# Changing a minibinder against a Bacillus cereus group DNA-binding protein

The target is a sigma factor-like helix-turn-helix DNA-binding protein from the Bacillus cereus group.

Target sequence, possibly a single domain: MQERRFNGDYAASDILIDLETAISTADLTDRQRQVLRLVYWDDLTQEMVGERLGVRQEAVKRHIRIAVVKISRVFECWARRGEGYKLTV

Starting binder: QVDLDKMTYTDYLGYVRRALKLAGQAERIRRKGREPSDEFYEEVYEVMSILLNANLDSEAEVQAVLNEN

This is the structural model for those sequences.
């Protein structure tokens, strides 16, 4: 149904805009940003990222974990201040 | 609009990982110049479901919002 796809596009835009803002706010290191891009946007496995960057997969996993924690804390901070993000439906 | 103010830190950890995957999927679709697939929209609605379940008081309210959209 075209209406369901239009509503899905609005929801996706809200989710992705909020995520982009949170990433820009999260004080990620250059390596953390690089690892996120390779894993999620370029769809590389953590092992492939490790090979490309010359580090062990465990270091890649740790960079992702820390990045996710930092991003999550941005969302939590916004919620505590009554500035939480809203989902348009 | 639905306020997302009831999310716990643990909820955000799960949400962020899913949102990152969704962002990657959206970018790959954009790079290929294709229309998003039904599977992409299913994932969008799944992420919406996670947010709604964490913030609304009942499954019935969640389903009402999802069915309206």
């Amino acid at each position: 149904m075209q209406e369901r796809r239009f509503n899905g596009d609005y929801a996706a835009s809200d989710i992705l805009i909020d995520l982009e803002t949170a990433i820009s706010t999260a004080d990620l290191t250059d390596r953390q940003r690089q690892v996120l891009r390779l894993v999620y946007w370029d769809d590389l496995t953590q092992e492939m990222v490790g090979e490309r960057l010359g580090v062990r997969q465990e270091a890649v996993k740790r960079h992702i974990r820390i990045a996710v924690v930092k991003i999550s804390r941005v969302f939590e901070c916004w919620a505590r201040r009554g500035e939480g993000y809203k989902l348009t439906v | 609009q639905v306020d997302l103010d009831k999310m716990t830190y643990t909820d955000y950890l799960g949400y962020v990982r899913r949102a990152l995957k969704l962002a990657g999927q959206a970018e790959r679709i954009r790079r290929k110049g294709r229309e998003p697939s039904d599977e992409f929209y299913e994932e969008v609605y799944e992420v919406m479901s996670i947010l709604l379940n964490a913030n609304l008081d009942s499954e019935a309210e969640v389903q009402a919002v999802l069915n309206e959209n």

All structures and effects described here come from a prediction model rather than measurement, so real binding may differ.

## The binder's first two helices

What happens with Y to R at position 45, in the binder's second helix? Predicted binding is stronger. Tyrosine lies against target R4 and G8, hydrogen bonding to the R4 backbone, whereas arginine rests on target I15. The binder shifts: its N-terminus leaves target K86 and L87, and its L20 reaches target I23 and I71. This new hydrophobic packing may matter more than the added charge. The mutant becomes the parent sequence, the basis for further changes and comparisons.

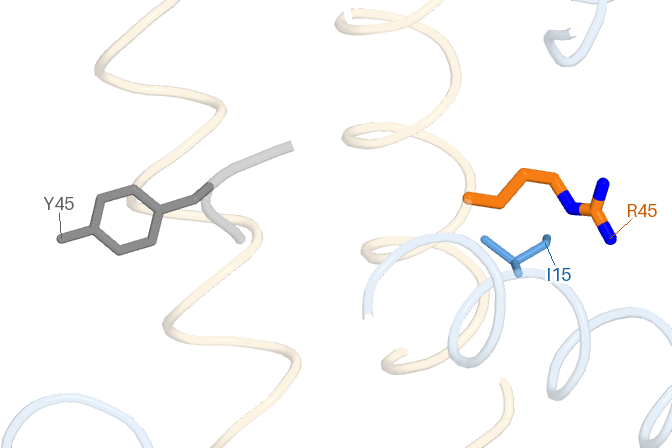
Y to R at position 45 near target I15, with the old side chain gray, the new one orange and the target blue. These views use one predicted model apiece and draw its polar contacts as dashes; only those that persist from model to model count as bonds in the text.

What about L to D at position 20, R to W at 30, R to F at 45 and E to Q at 68? The predicted effect is strongly negative. The mutant cannot be placed reliably on the target. Binder L20, in the first helix, normally sits among target I23, L36, Y40, W41 and I71. Burying a charge there is probably costly, though any of the four changes could contribute.

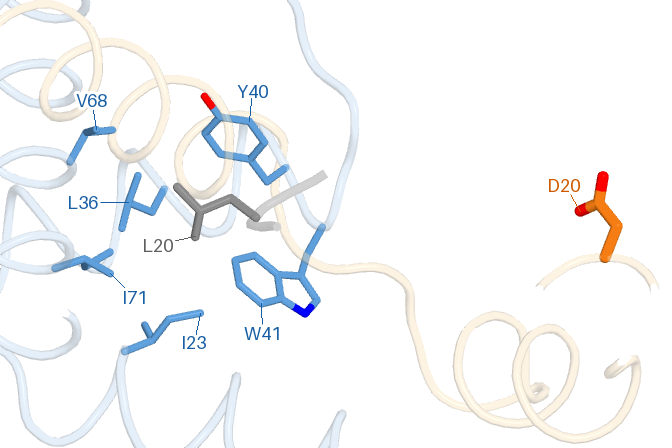
L to D at position 20, overlaid on the earlier pose among target I23, L36, Y40, W41 and I71.

How does the binder fare with Y to F at position 9, F to L at 40, L to M at 51 and V to A at 62? It is predicted to bind more tightly. Without its hydroxyl, binder residue 9 trades a hydrogen bond with target S72 for nonpolar contact with V69. The smaller A62 settles against target R73, perhaps letting the third helix approach, and binder S58 and E59 also reach that arginine. Binder M51 keeps the contact with target F75, while position 40 still has no lasting partner. All four changes enter the parent sequence.

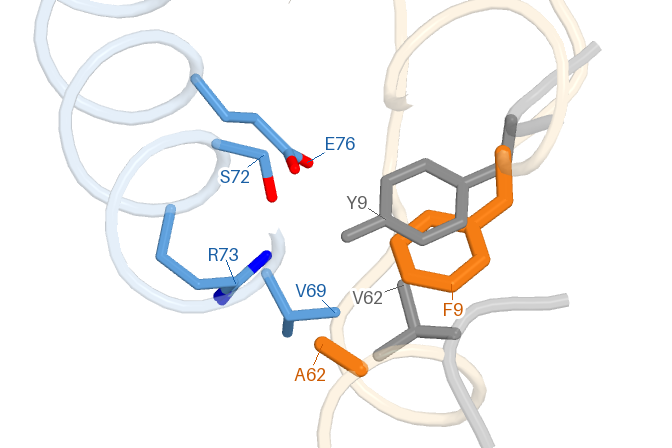
Y to F at position 9 and V to A at 62, with target V69, S72, R73 and E76.

## The loop beside target E76

What follows from E to P at position 42 and L to V at 56? Predicted binding is weaker. In the binder's loop, L56 leans on target E76, which the shorter valine only grazes. Position 42 has no regular contact either way, but proline could disturb the second helix.

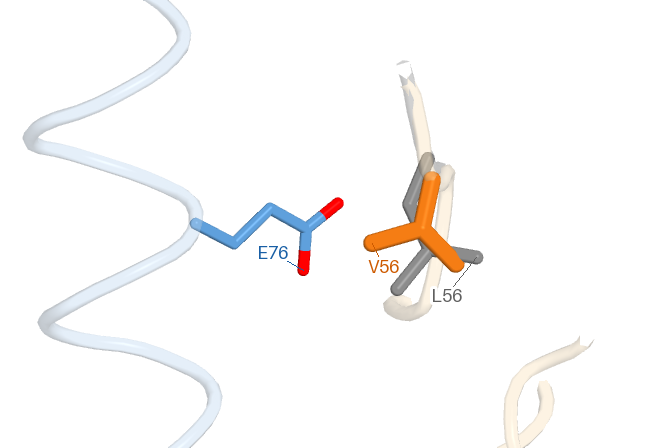
L to V at position 56, beside target E76.

And L to M at position 56 with L to D at 66? This pair is predicted to be very damaging. Methionine still meets target E76, although a backbone hydrogen bond to R80 goes. In the third helix, aspartate gives up leucine's hydrophobic contact with target V69, plausibly the greater loss.

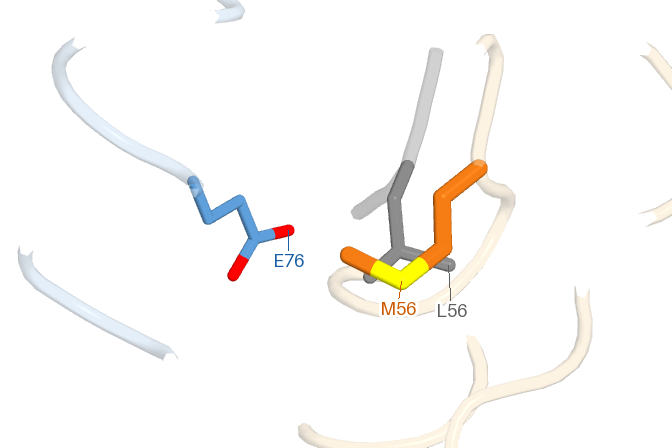
L to M at position 56, beside target E76.

## Around target Y40

What do D to E at position 11 and R to E at 17 do in the first helix? They are predicted to be advantageous. Binder E17 keeps arginine's contact with target V68 and adds a hydrogen bond to Y40. That bond is the likelier explanation, since neither residue at position 11 engages the target consistently. Both changes join the parent sequence.

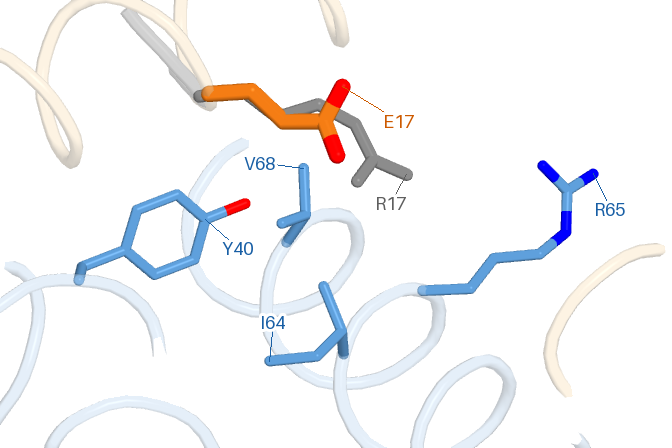
R to E at position 17, with target Y40, I64, R65 and V68.

How about Y to W at position 12, L to K at 20, Y to F at 41 and E to D at 59? Predicted binding is far weaker, and no dependable arrangement emerges. Lysine, like aspartate earlier, would bring a charge into the hydrophobic pocket around binder L20. Either sign seems unwelcome, although neither is tested alone.

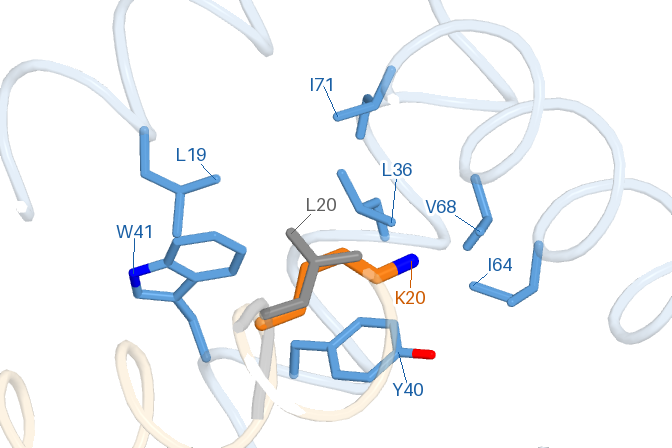
L to K at position 20, overlaid on the earlier pose near target L19, L36, Y40, W41 and I71.

What comes of F to L at position 9, E to F at 17, L to W at 20 and L to Q at 66? The mutant is predicted to bind much more weakly. Tryptophan still reaches the pocket, but the binder sits differently, perhaps to accommodate its bulk. The hydrogen bond to target Y40 disappears, and binder positions 9 and 66 both leave target V69.

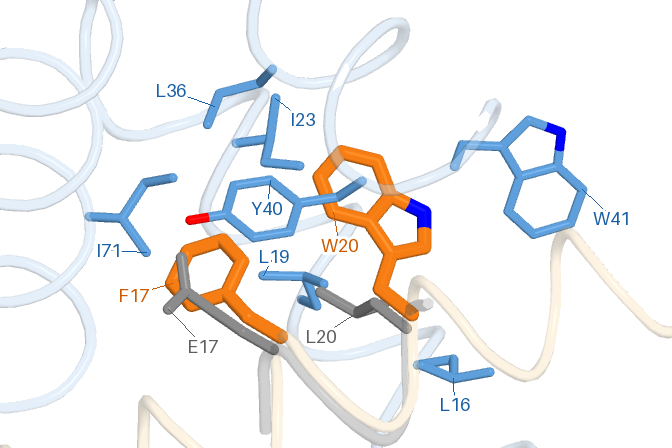
L to W at position 20 and E to F at 17, with target L19, I23, Y40 and W41.

## Along the target's V68 to R80 helix, and near D43

Does L to I at position 56 make a difference? The predicted effect is neutral. Isoleucine, with the same size and hydrophobic character, preserves the loop's contact with target E76. An added backbone hydrogen bond to target R80 brings no clear benefit, and the parent sequence keeps leucine.

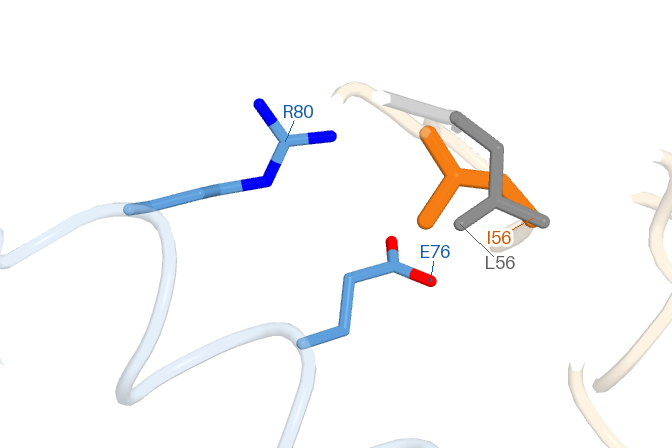
L to I at position 56, with target E76 and R80.

What if R to K at position 28 accompanies A to V at 62? The predicted effect is negative. Binder R28, in the first helix, hydrogen bonds to the backbone of target Y40 and W41, while lysine instead forms a salt bridge with D43. Valine at 62 touches target V69 rather than R73. Losing arginine's forked hydrogen bond donor or adding bulk at 62 could each be responsible.

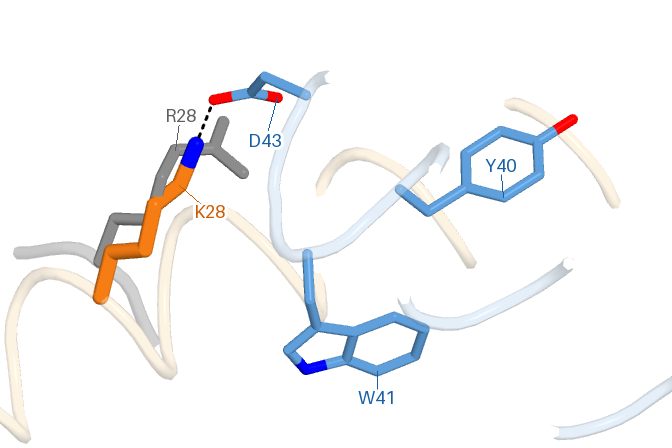
R to K at position 28, with target Y40, W41 and D43.

Where do V to L at position 16, E to F at 17, R to L at 31 and M to I at 51 lead? To much weaker predicted binding. The nonpolar replacements at 17 and 31 remove the hydrogen bond to target Y40 and the salt bridge with D42. Binder I51 stays on target F75, but residue 16 loses target I71, and binder L20 loses target I23 and L36, suggesting a less snug first helix.

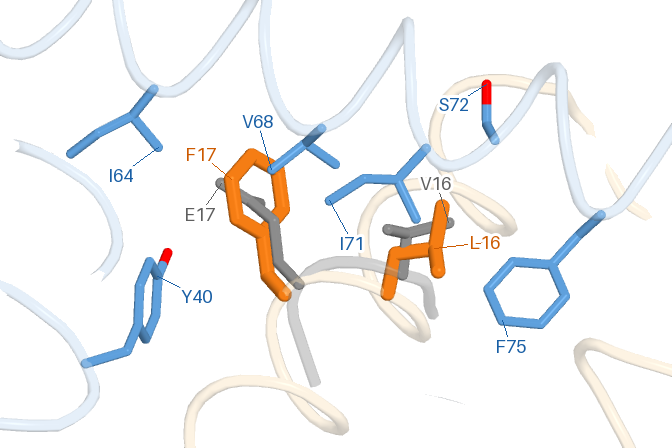
V to L at position 16 and E to F at 17, with target Y40, V68, I71 and F75.

What does Y to A at position 12 do alone? It is predicted to be tolerated, with little difference. Tyrosine spreads over target S72, F75 and E76, while alanine merely brushes S72. The ring appears dispensable, or a new backbone hydrogen bond from binder D57 to target E76 compensates. The parent sequence retains tyrosine.

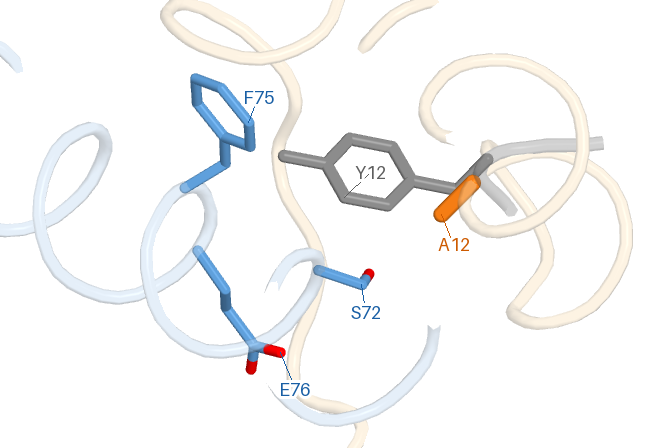
Y to A at position 12, with target S72, F75 and E76.

## Opposite target A12

How do A to L at position 19 and Y to R at 41 turn out? Their predicted effect is strongly negative. Binder residue 41, in the second helix, stays against target A12. The new first-helix leucine meets target L19, which alanine hardly reaches, and F75. It may act as a wedge, because binder L20, M48 and L52 lose target I23, L19 and F75, respectively.

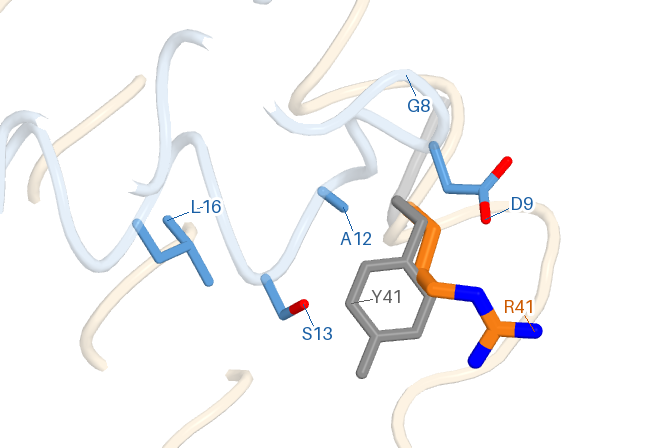
Y to R at position 41, with target G8, D9, A12, S13 and L16.

And Y to M at position 41 with A to D at 62? Predicted binding is far weaker. Methionine keeps the contact with target A12, and aspartate gains a salt bridge with target R73. However, binder S58 loses a backbone hydrogen bond to target E76, hinting that a larger, charged residue at 62 unsettles the nearby loop.

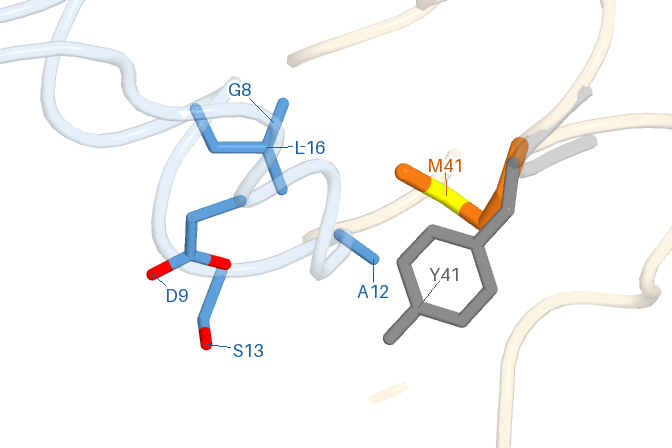
Y to M at position 41, with target G8, D9, A12, S13 and L16.

What about Y to Q at position 41 by itself? Predicted binding is essentially unchanged. Glutamine also rests on target A12, so an aromatic ring seems unnecessary. This points toward positions 19 and 62 in the previous two mutants, without clearing arginine or methionine at 41. The change is not carried forward.

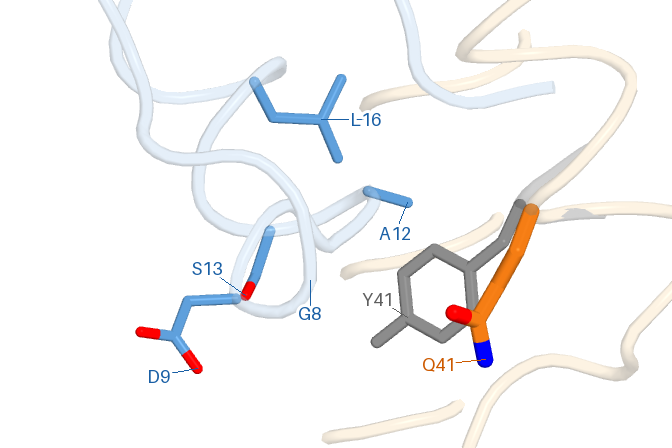
Y to Q at position 41, with target G8, D9, A12, S13 and L16.

## The flanks of the interface

What results from K to R at position 21, R to K at 28, E to D at 59 and E to Y at 68? The combination is predicted to be highly damaging. Binder R21 stays on target Y40, but K28 again trades backbone hydrogen bonds for a salt bridge. Binder D59 pairs with target R73 while approaching the similarly charged E76. Near the binder's C-terminus, uncharged Y68 forfeits salt bridges with target R62 and R65. These costs may add up.

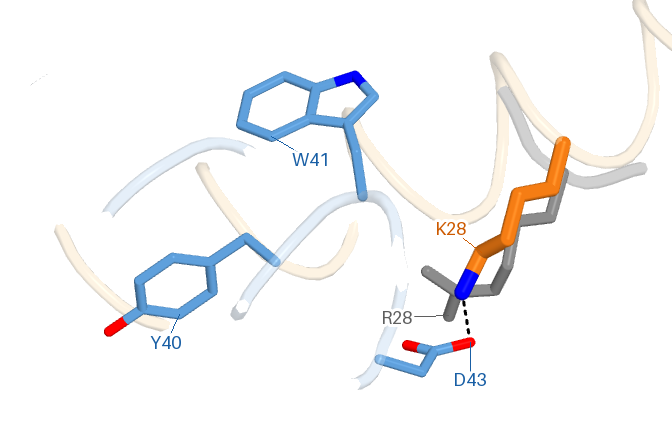
R to K at position 28, with target Y40, W41 and D43.

How does the binder respond to D to S at position 57 and L to V at 66? It is predicted to bind far more weakly. Serine removes a likely repulsion between the loop and target E76, but binder S58 loses its hydrogen bonds there. Valine, although hydrophobic, seems too short to reach target I66 and V69 as leucine does.

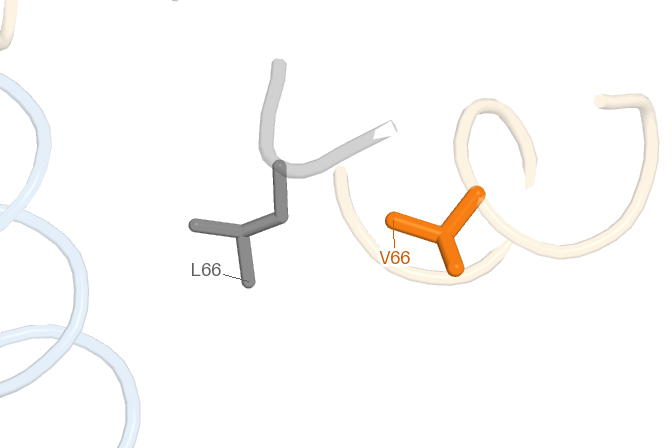
L to V at position 66, with no target residue near enough to draw.

What is the effect of R to Y at position 45 with L to P at 56? Predicted binding is weaker. Tyrosine keeps target I15 and adds contacts with Y85 and the K86 backbone, which does not explain the decline. Proline still touches target E76 but may constrain the loop, where binder S58 loses a backbone hydrogen bond.

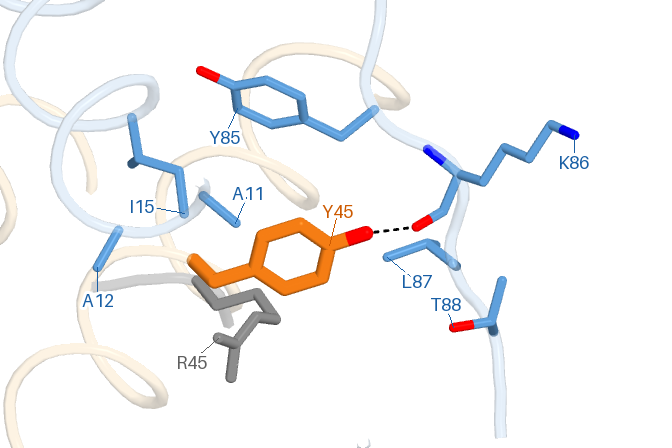
R to Y at position 45, with target I15, Y85, K86 and L87.

## The whole interface

The best design overall is predicted to bind far more tightly than the starting binder. It carries F9, E11, E17, L40, R45, M51 and A62.

Its sequence: QVDLDKMTFTEYLGYVERALKLAGQAERIRRKGREPSDELYEEVREVMSIMLNANLDSEAEAQAVLNEN

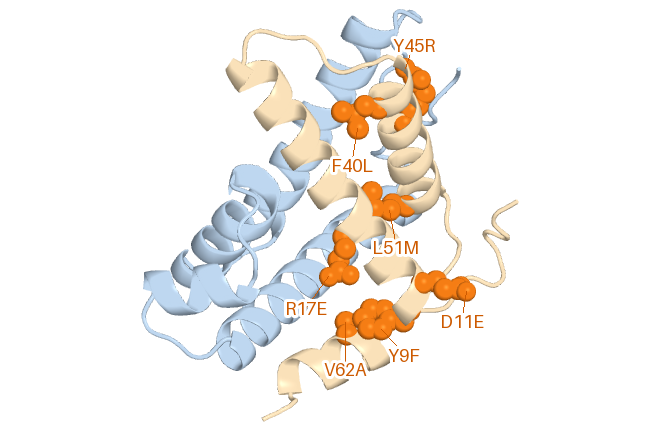
The final complex, with the target pale blue, the binder pale orange and changed side chains as orange spheres.

The predictions favor a medium-sized hydrophobic residue, leucine, at binder position 20, in the pocket beside target Y40 and W41. Binder F9, L13, V16 and L66 cover the nonpolar patch around target V68 and V69, while binder M48, M51 and L52 gather on target F75. Arginine is preferred to tyrosine at 45, the only gain traced to a single change.

Around this core, the favored binder keeps polar partners: E17 for target Y40, R28 for the nearby backbone, R31 for target D42, S58 for target R73 and E76, and E68 for target R62 and R65. Alanine at 12, glutamine at 41 and isoleucine at 56 are each tolerated.

The cautions are inferred from combined changes. The predictions argue against charge or extra bulk at binder position 20, enlarging the alanines at 19 and 62, short or polar residues at 66, and lysine at 28.